# Tuning an antibody Fv against a CDGSH iron-binding domain

The target was an iron-binding zinc finger CDGSH type domain-containing protein, with this sequence: MSMAEETGTAPAVVIKVVDNGPYQVKGPVRLVDHNGEEYELTGRTQLLCRCGNSAKKPFCDGAHVRTGFAATRAVVEAE

The starting binder was an antibody Fv, made of heavy and light variable domains: VH: QVQLVQSGAEVKKPGASVKVSCKAFGYTFTSYYIHWVRQAPGQGLEWVGWINPKSGDTNYAQKFQGRVTMTRDTSISTAYMELSRLRSDDTAVYYCARFDEDDTPFDIWGQGTMVTVSS VL: DIQMTQSPSSVSASVGDRVTIACRASESIGYNLNWYQQRPGKAPQLLIYAAIIQQSGVPSRFSGSGSGTDFTLTINSLQPEDFATYYCQQVGKLPLTFGGGTKLEIK

Predicted complex (target, then binder):
């Protein structure tokens, strides 16, 4: 393991796509709106709306449960 | 078959020390922090602190600073919590629980160890 | 320290009822909140993490909502096995702190 590889490695931001639910974003991120203004984020974990029905977009409010949102991993074709 | 198995119940006198063990099974011990949480009889849950088994680093709630020491032995996948200068209000069930920053925090808890401090 | 205020302290309900339990943080914790069920004599069990996400294997009648300072655990169609004590916990800032608990009694 070279010194360049050790010093060049940054902590990964992990985005978990919750089955039938939101994107769970873990790690240090900046979330900006269409004007480039940053949202205030608290803690390491953020939940972002995937279903499109949150009243608090871009943040999840649980609407995916209320609406019965269904989304599973699509089949990935080799390129 | 991921589990945390704790040592058995202890009865101690005021002023003594107790050391509770928490042995991990079925997962990579050094990949998860171990947190300690206690619960006095009929009461709620109170956080004591954590240990990072990989580094040995610890963080203790201020209330326990100076009286608690958390250690681990990675060769046997076991974490320890030692509480000194015991007093009657330390009577509680002591739990260990694992914490993973990249997965589900506190998904696995030990069964608890009752520590009774009485004269 | 972040204080977690949980209400009610106890509730009595019938099988089939809808029960809600509230948890309020003294400052914003974002989504950094967990909900636990604790049966008598047993360790706590994780129900909900990240305020909203149901833990694997937890019945769908359990749901969490809220972010920031105000959070709710909802149990739809209460079952006899749901008689237990429920705790919220913030995991956003050390020291980690728990709500005082809600004891759910089934009639």
């Amino acid at each position: 393991m070279s010194m360049a590889e050790e010093t060049g490695t940054a902590p990964a931001v992990v985005i978990k796509v919750v089955d039938n639910g939101p994107y769970q974003v873990k790690g240090p991120v900046r979330l900006v709106d269409h004007n480039g203004e940053e949202y205030e984020l608290t803690g390491r974990t953020q939940l972002l709306c995937r279903c499109g029905n949150s009243a608090k977009k871009p943040f999840c409010d649980g609407a995916h449960v209320r609406t019965g949102f269904a989304a599973t991993r699509a089949v990935v074709e080799a390129e | 078959q991921v589990q945390l198995v704790q040592s058995g119940a202890e009865v101690k006198k005021p002023g003594a020390s107790v050391k509770v063990s928490c042995k991990a099974f079925g997962y990579t011990f050094t990949s998860y922090y171990i947190h300690w949480v206690r619960q006095a009889p009929g009461q709620g849950l109170e956080w004591v602190g954590w240990i990072n088994p990989k580094s040995g680093d610890t963080n203790y709630a201020q209330k326990f600073q100076g009286r608690v020491t958390m250690t681990r032995d990675t060769s046997i996948s076991t974490a320890y919590m030692e509480l000194s200068r015991l007093r009657s209000d330390d009577t509680a069930v002591y739990y260990c629980a694992r914490f993973d920053e990249d997965d589900t925090p506190f998904d696995i808890w030990g069964q608890g160890t009752m520590v009774t401090v009485s004269s | 320290d972040i204080q977690m205020t949980q209400s009610p302290s106890s509730v009595s309900a019938s099988v089939g009822d809808r029960v809600t339990i509230a948890c309020r943080a003294s400052e914003s914790i974002g989504y950094n909140l967990n909900w636990y069920q604790q049966r008598p004599g047993k360790a706590p069990q994780l129900l909900i993490y990240a305020a909203i996400i149901q833990q694997s294997g937890v019945p769908s009648r359990f749901s969490g909502s809220g972010s920031g300072t105000d959070f709710t655990l909802t149990i739809n169609s209460l079952q006899p096995e749901d008689f237990a004590t429920y705790y919220c916990q913030q995991v956003g800032k050390l020291p980690l702190t728990f709500g005082g608990g809600t004891k759910l009694e089934i009639k």

Binder residues carry the prefix H: for the heavy chain or L: for the light chain, and residues without a prefix belong to the target. Numbering runs sequentially along each chain and follows no antibody scheme. All structures and outcomes here were computed, and no judgment about binding was tested by experiment.

The site combined strand residues, including Lys16, Val18, Lys26, Gln46 and Leu47, with loops around Arg44 and Cys60. In the starting model, the light chain covered its hydrophobic part. L:Ala50, L:Ile52 and L:Ile53 of CDR-L2 gathered around Leu47, and L:Tyr31 of CDR-L1 lay against Gln46, Leu47 and Phe59. The framework residues L:Tyr49 and L:Ser67 hydrogen-bonded to Lys16 and Lys56, respectively. The heavy chain met basic residues through CDR-H3, where H:Glu101 formed a salt bridge with Arg44, while H:Asp102 and H:Asp103 made backbone hydrogen bonds to Lys26.

Each variant was built from the best design so far, called the incumbent, and compared with it.

## 1. L:Gly92 to Asp

Mutating L:Gly92 to Asp in CDR-L3 was predicted to be neutral. The glycine had made no steady target contact, and the aspartate only grazed Met1, Ser2, Gly43 and Arg44.

Elsewhere, H:Phe99 gained packing against Met3, and the backbone hydrogen bond from H:Asp102 to Lys26 gave way to one from H:Glu101. However, H:Glu101 stopped packing against Arg44, and H:Asp57 came near the like charge of Glu5. These gains and losses may have cancelled out. The starting design remained the incumbent.

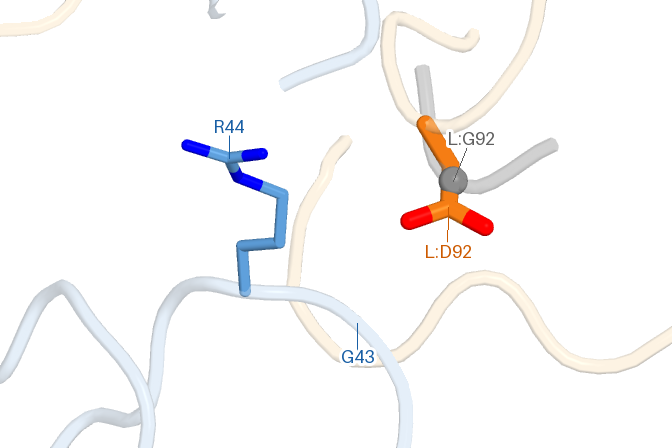
L:Gly92 to Asp is shown with the old residue in gray, the new side chain in orange, and the target's Gly43 and Arg44 in blue. Each close-up shows one of several predicted models, with close polar atoms joined by dashes; some don't hold up in repeat predictions, and the text doesn't count them.

## 2. L:Ser28 to Tyr

The variant carrying L:Ser28 to Tyr in CDR-L1 ranked lower and was dropped. The serine had been in marginal contact with Thr42. With tyrosine, the complex could not be modelled reliably, so no new contacts were available to explain the result.

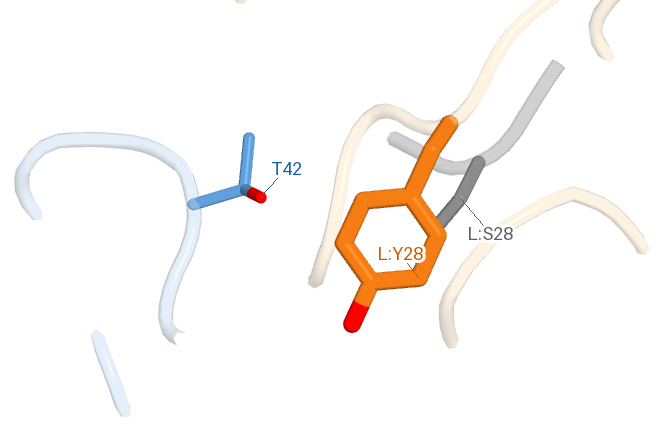
L:Ser28 to Tyr is shown beside the target's Thr42.

## 3. L:Tyr31 to Trp

Changing L:Tyr31 to Trp in CDR-L1 was predicted to diminish binding. The tyrosine had combined packing against Gln46, Leu47 and Phe59 with hydrogen bonds to the backbone of Leu47 and Cys60. Tryptophan is larger and lacks the hydroxyl, so it may have been unable to do both jobs, but the variant gave no trustworthy pose in which to check this. The tyrosine stayed.

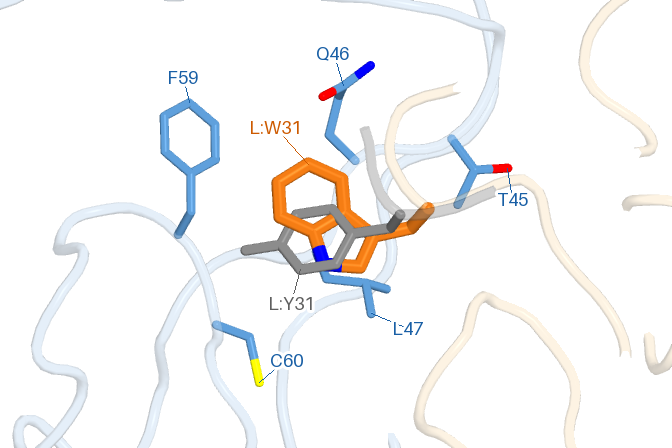
L:Tyr31 to Trp is shown among the target's Thr45, Gln46, Leu47, Phe59 and Cys60.

## 4. H:Glu101 to Ile

With H:Glu101 mutated to Ile in CDR-H3, the design ranked about level with the incumbent. Glutamate had rested against Arg44 and paired with its charge, whereas isoleucine hardly reached it, and the binder's pose shifted. The salt bridge therefore seemed to contribute little, as is common where water competes for surface charges. The mutation was not kept.

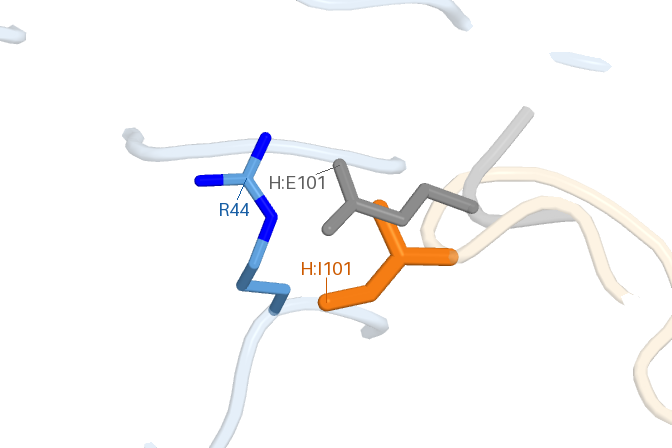
H:Glu101 to Ile is shown next to the target's Arg44.

## 5. H:Glu101 to Trp

At the same position, H:Glu101 to Trp was predicted to be neutral. Tryptophan gave up the salt bridge but lay against Met3, Ala4, Thr7 and Arg44, with a hydrogen bond to Thr7 and a backbone hydrogen bond to Arg44. H:Phe99 also picked up contact with Met3.

Most of the added contact involved the target's N-terminus. Chain ends are often mobile, which might explain why touching this one brought no clear benefit. The incumbent was unchanged.

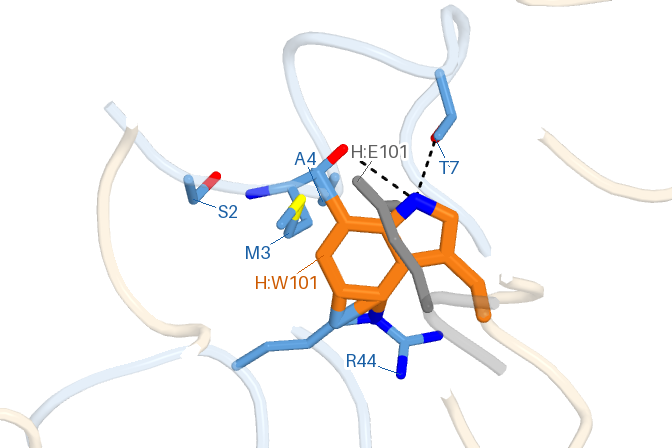
H:Glu101 to Trp is shown with the target's Ser2, Met3, Ala4, Thr7 and Arg44.

## 6. H:Thr104 to Asp

The CDR-H3 mutation H:Thr104 to Asp was predicted to boost binding. Threonine had had no stable partner on the target, while aspartate formed a salt bridge with Lys26. Meanwhile, H:Glu101 lost its salt bridge with Arg44, which the variants at that position had already suggested was dispensable.

A carboxylate suits this basic part of the site, and it was apparently more useful at H:104 than at H:101. This variant became the incumbent.

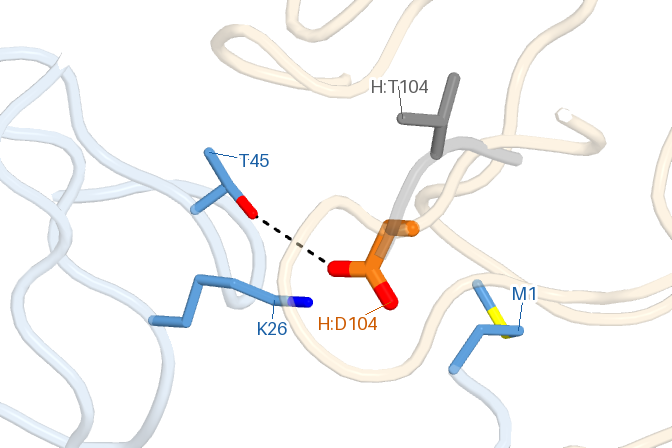
H:Thr104 to Asp is shown with the target's Met1, Lys26 and Thr45.

## 7. L:Leu96 to Phe

Mutating L:Leu96 to Phe in CDR-L3 left the ranking essentially unchanged. Neither side chain engaged the target consistently, so the larger ring added nothing evident to the interface. L:Tyr31 lost its packing against Phe59 without apparent cost. The leucine was retained.

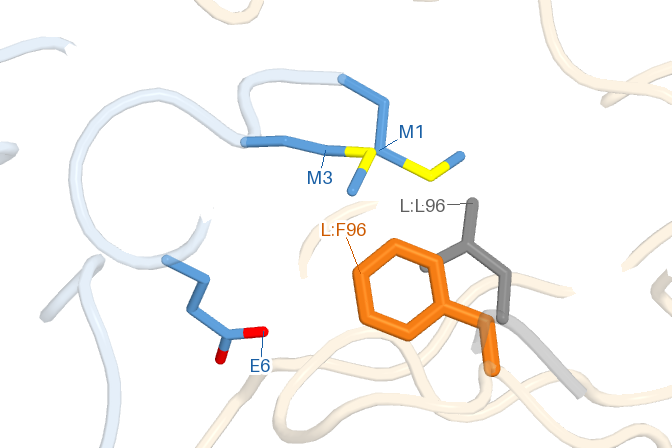
L:Leu96 to Phe is shown with the target's Met1, Met3 and Glu6.

## 8. H:Pro105 to Ile

The variant with H:Pro105 to Ile in CDR-H3 was predicted to bind more tightly. Neither proline nor isoleucine made steady contact with the target, but their neighbours gained interactions. H:Asp103 formed a hydrogen bond to Gln24, and H:Asp104 added a salt bridge with Arg44.

Proline restricts the backbone, so replacing it may have let the loop present its aspartates more favorably. On that reading, a residue can shape an interface without touching the target. H:Ile105 was carried forward with H:Asp104.

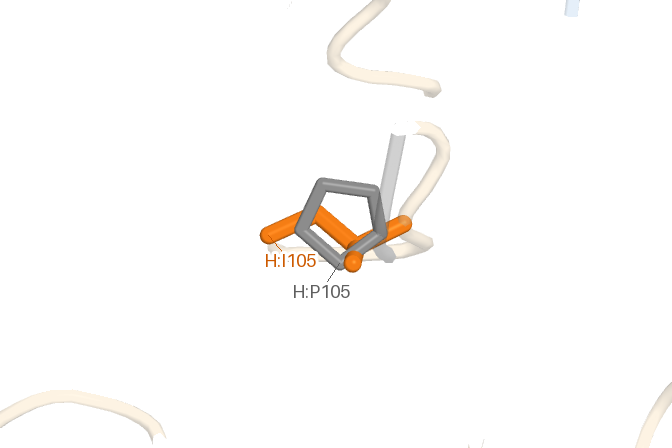
H:Pro105 to Ile is shown with no target residue close enough to be drawn.

## 9. H:Asp103 to Trp

H:Asp103 to Trp, also in CDR-H3, was predicted to be deleterious. In the incumbent, the aspartate made a salt bridge with Lys16 and a hydrogen bond to Gln24. Tryptophan leaned on the same residues but made neither polar interaction. Matching charge and hydrogen bonding seemed to matter more than bulk on this polar stretch of strand, and the aspartate stayed.

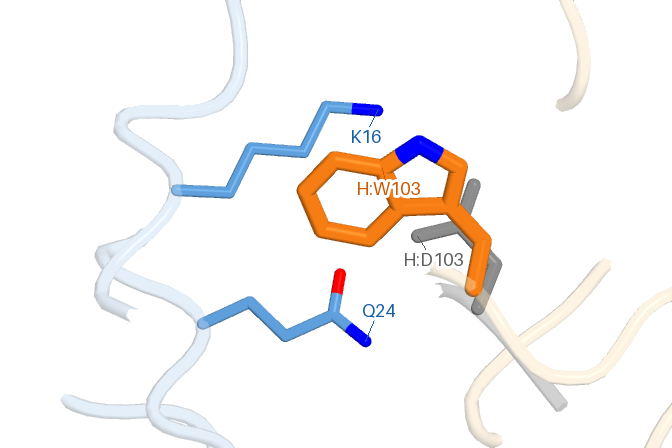
H:Asp103 to Trp is shown with the target's Lys16 and Gln24.

## 10. L:Tyr49 to Trp

The framework mutation L:Tyr49 to Trp ranked lower than the incumbent. The tyrosine's hydrogen bond to Lys16 was replaced by packing against Gln24. In addition, H:Asp103 lost its hydrogen bond to Gln24, and L:Tyr31 came away from Phe59.

The larger ring probably both removed a useful hydroxyl and intruded on a residue that the heavy chain was using. The variant was set aside.

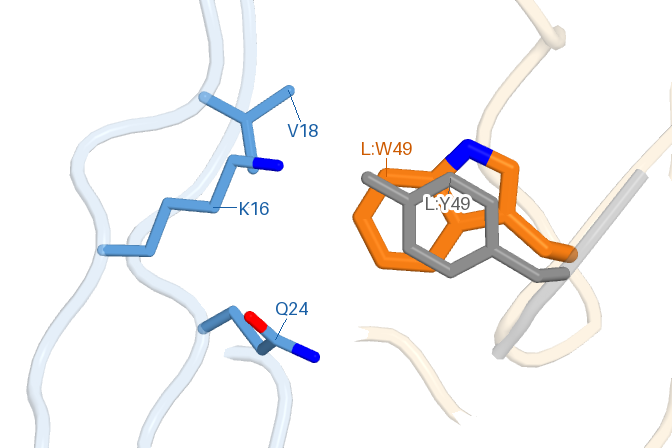
L:Tyr49 to Trp is shown near the target's Lys16, Val18 and Gln24.

## 11. L:Ser28 to Tyr

Tried on the incumbent that now carried H:Asp104 and H:Ile105, L:Ser28 to Tyr was predicted to diminish binding sharply. Where serine had only brushed Thr42, tyrosine packed against it, and L:Tyr31 lost its packing against Phe59.

These changes did not explain so large a drop, since the Phe59 contact had also vanished in the neutral L:Leu96 variant. Tyrosine at L:28 had now fared poorly in two backgrounds and was again discarded.

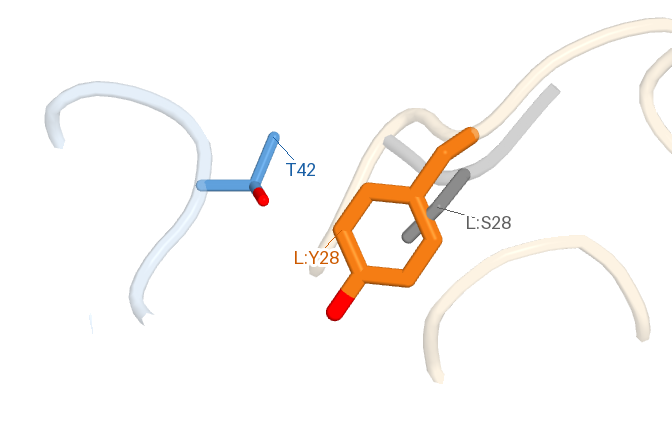
L:Ser28 to Tyr is shown with the target's Thr42.

## 12. H:Glu101 to Asp

Shortening H:Glu101 to Asp made no appreciable difference to the ranking. Both residues made a backbone hydrogen bond to Lys26, an interaction that need not depend on side-chain length. The packing of L:Tyr31 against Phe59 was lost once more.

With isoleucine, tryptophan and aspartate all predicted to be neutral, this CDR-H3 position appeared tolerant of very different chemistry. Glutamate remained in place.

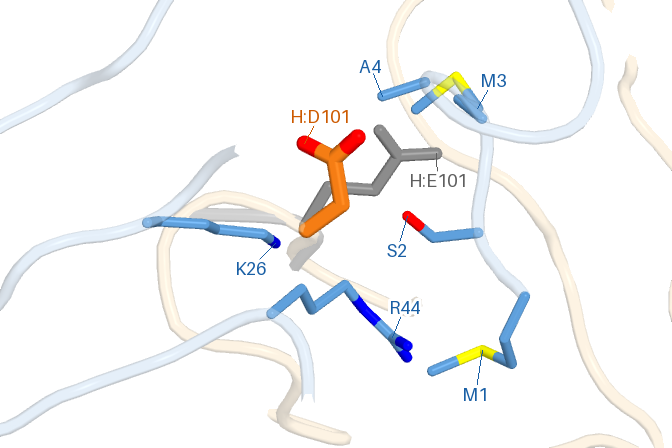
H:Glu101 to Asp is shown with the target's Met1 through Ala4, Lys26 and Arg44.

## 13. L:Tyr31 to Trp

When L:Tyr31 to Trp was repeated on the current incumbent, the variant was predicted to bind more weakly. Tryptophan preserved the packing against Gln46, Leu47 and Phe59 but lacked the tyrosine's hydrogen bond to the Cys60 backbone. L:Ile52 also lost its packing against Asp61, and L:Ser67 its hydrogen bond to Lys56.

An aromatic ring alone thus seemed insufficient. Tyrosine's size and hydroxyl may have helped seat the light chain against this target loop. The mutation was rejected.

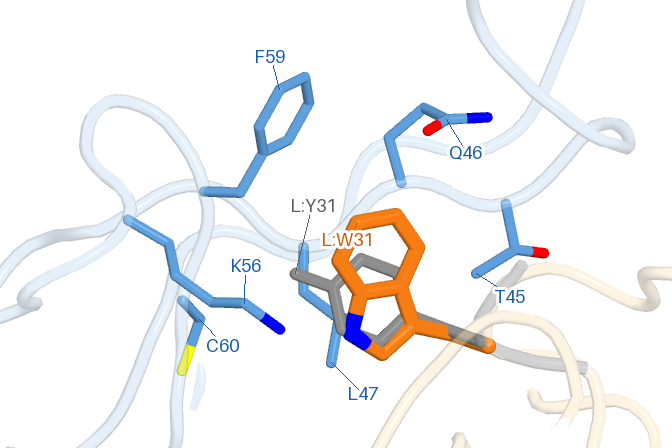
L:Tyr31 to Trp is shown with the target's Thr45, Gln46, Leu47, Lys56, Phe59 and Cys60.

## 14. L:Asn32 to Asp

In CDR-L1, L:Asn32 to Asp was predicted to be beneficial. The asparagine had hydrogen-bonded to the Thr42 backbone in the starting model, but in the incumbent it only skimmed the loop from Thr42 to Thr45. Aspartate settled against Gly43 and Arg44 and formed hydrogen bonds to the backbone of Arg44 and Thr45. L:Tyr31 gave up its packing against Phe59.

Aspartate is about the size of asparagine, and its carboxylate is a strong acceptor for backbone NH groups, which probably suited this loop. The variant became the new incumbent.

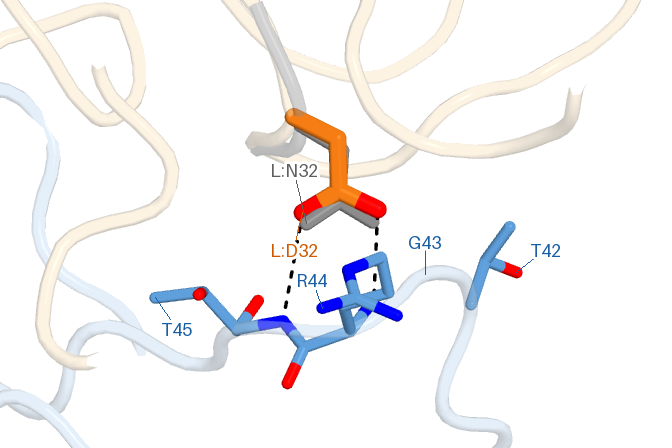
L:Asn32 to Asp is shown beside the target's Thr42, Gly43, Arg44 and Thr45.

## 15. L:Gly30 to Leu

The variant with L:Gly30 to Leu in CDR-L1 ranked far lower. Glycine had made only slight contact with Thr42, whereas leucine pressed against Gly43. L:Ser28 gained a hydrogen bond to Thr42 and L:Asp32 one to Thr45, while H:Glu101 lost its backbone hydrogen bond to Lys26.

The contacts offered no clear reason for so steep a fall. Glycine permits backbone shapes and close approaches that leucine does not, so strain or crowding in CDR-L1 was a possible cause. The glycine was kept.

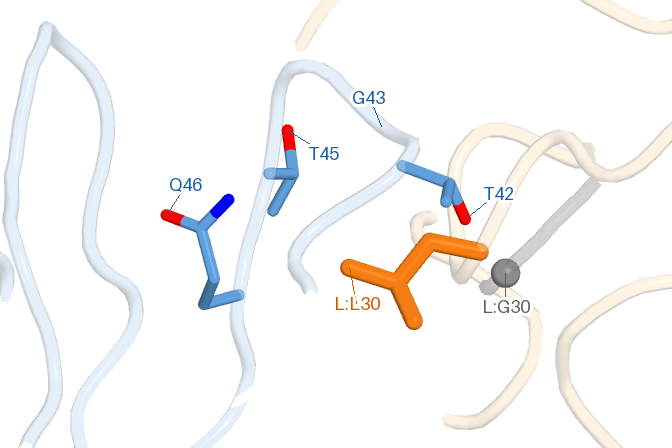
L:Gly30 to Leu is shown with the target's Thr42, Gly43, Thr45 and Gln46.

## The resulting design

The best design overall carried H:Thr104 to Asp, H:Pro105 to Ile and L:Asn32 to Asp: VH: QVQLVQSGAEVKKPGASVKVSCKAFGYTFTSYYIHWVRQAPGQGLEWVGWINPKSGDTNYAQKFQGRVTMTRDTSISTAYMELSRLRSDDTAVYYCARFDEDDDIFDIWGQGTMVTVSS VL: DIQMTQSPSSVSASVGDRVTIACRASESIGYDLNWYQQRPGKAPQLLIYAAIIQQSGVPSRFSGSGSGTDFTLTINSLQPEDFATYYCQQVGKLPLTFGGGTKLEIK

It ranked far higher than the starting design, and its interface was predicted with confidence.

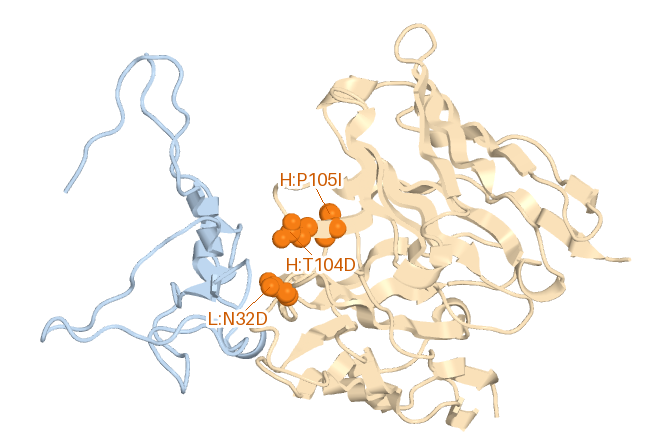
The whole final complex is shown with the target in pale blue, the binder in pale orange, and the side chains that differ from the start as orange spheres.

## What this target wants from a binder

The predictions favored short acidic side chains around a hydrophobic patch. In CDR-H3, H:Asp103 met Lys16 and Gln24, and H:Asp104 paired with Lys26 and Arg44, apparently helped by isoleucine in place of proline at H:105. In CDR-L1, L:Asp32 held the backbone of Arg44 and Thr45. Placement seemed to matter, since an aspartate at L:92 found no firm partner and brought no gain.

The patch around Leu47 was covered by L:Tyr31, L:Ala50, L:Ile52 and L:Ile53, with the last also reaching Val18 and Pro22. Tyrosine was preferred to tryptophan at L:31 and L:49, where it hydrogen-bonded to the Cys60 backbone and to Lys16, respectively. The CDR-L2 residues and L:Ser67, which bonded to Lys56, were never mutated, so their value was suggested only by their modelled contacts.

The predictions argued against tryptophan at H:103, L:31 or L:49, and most strongly against tyrosine at L:28 and leucine at L:30. The changes tried at H:101 and L:96 made little difference, as did extra contact with the target's N-terminus. Overall, they favored keeping the small residues of CDR-L1 small and giving each carboxylate a specific basic side chain or backbone donor to meet.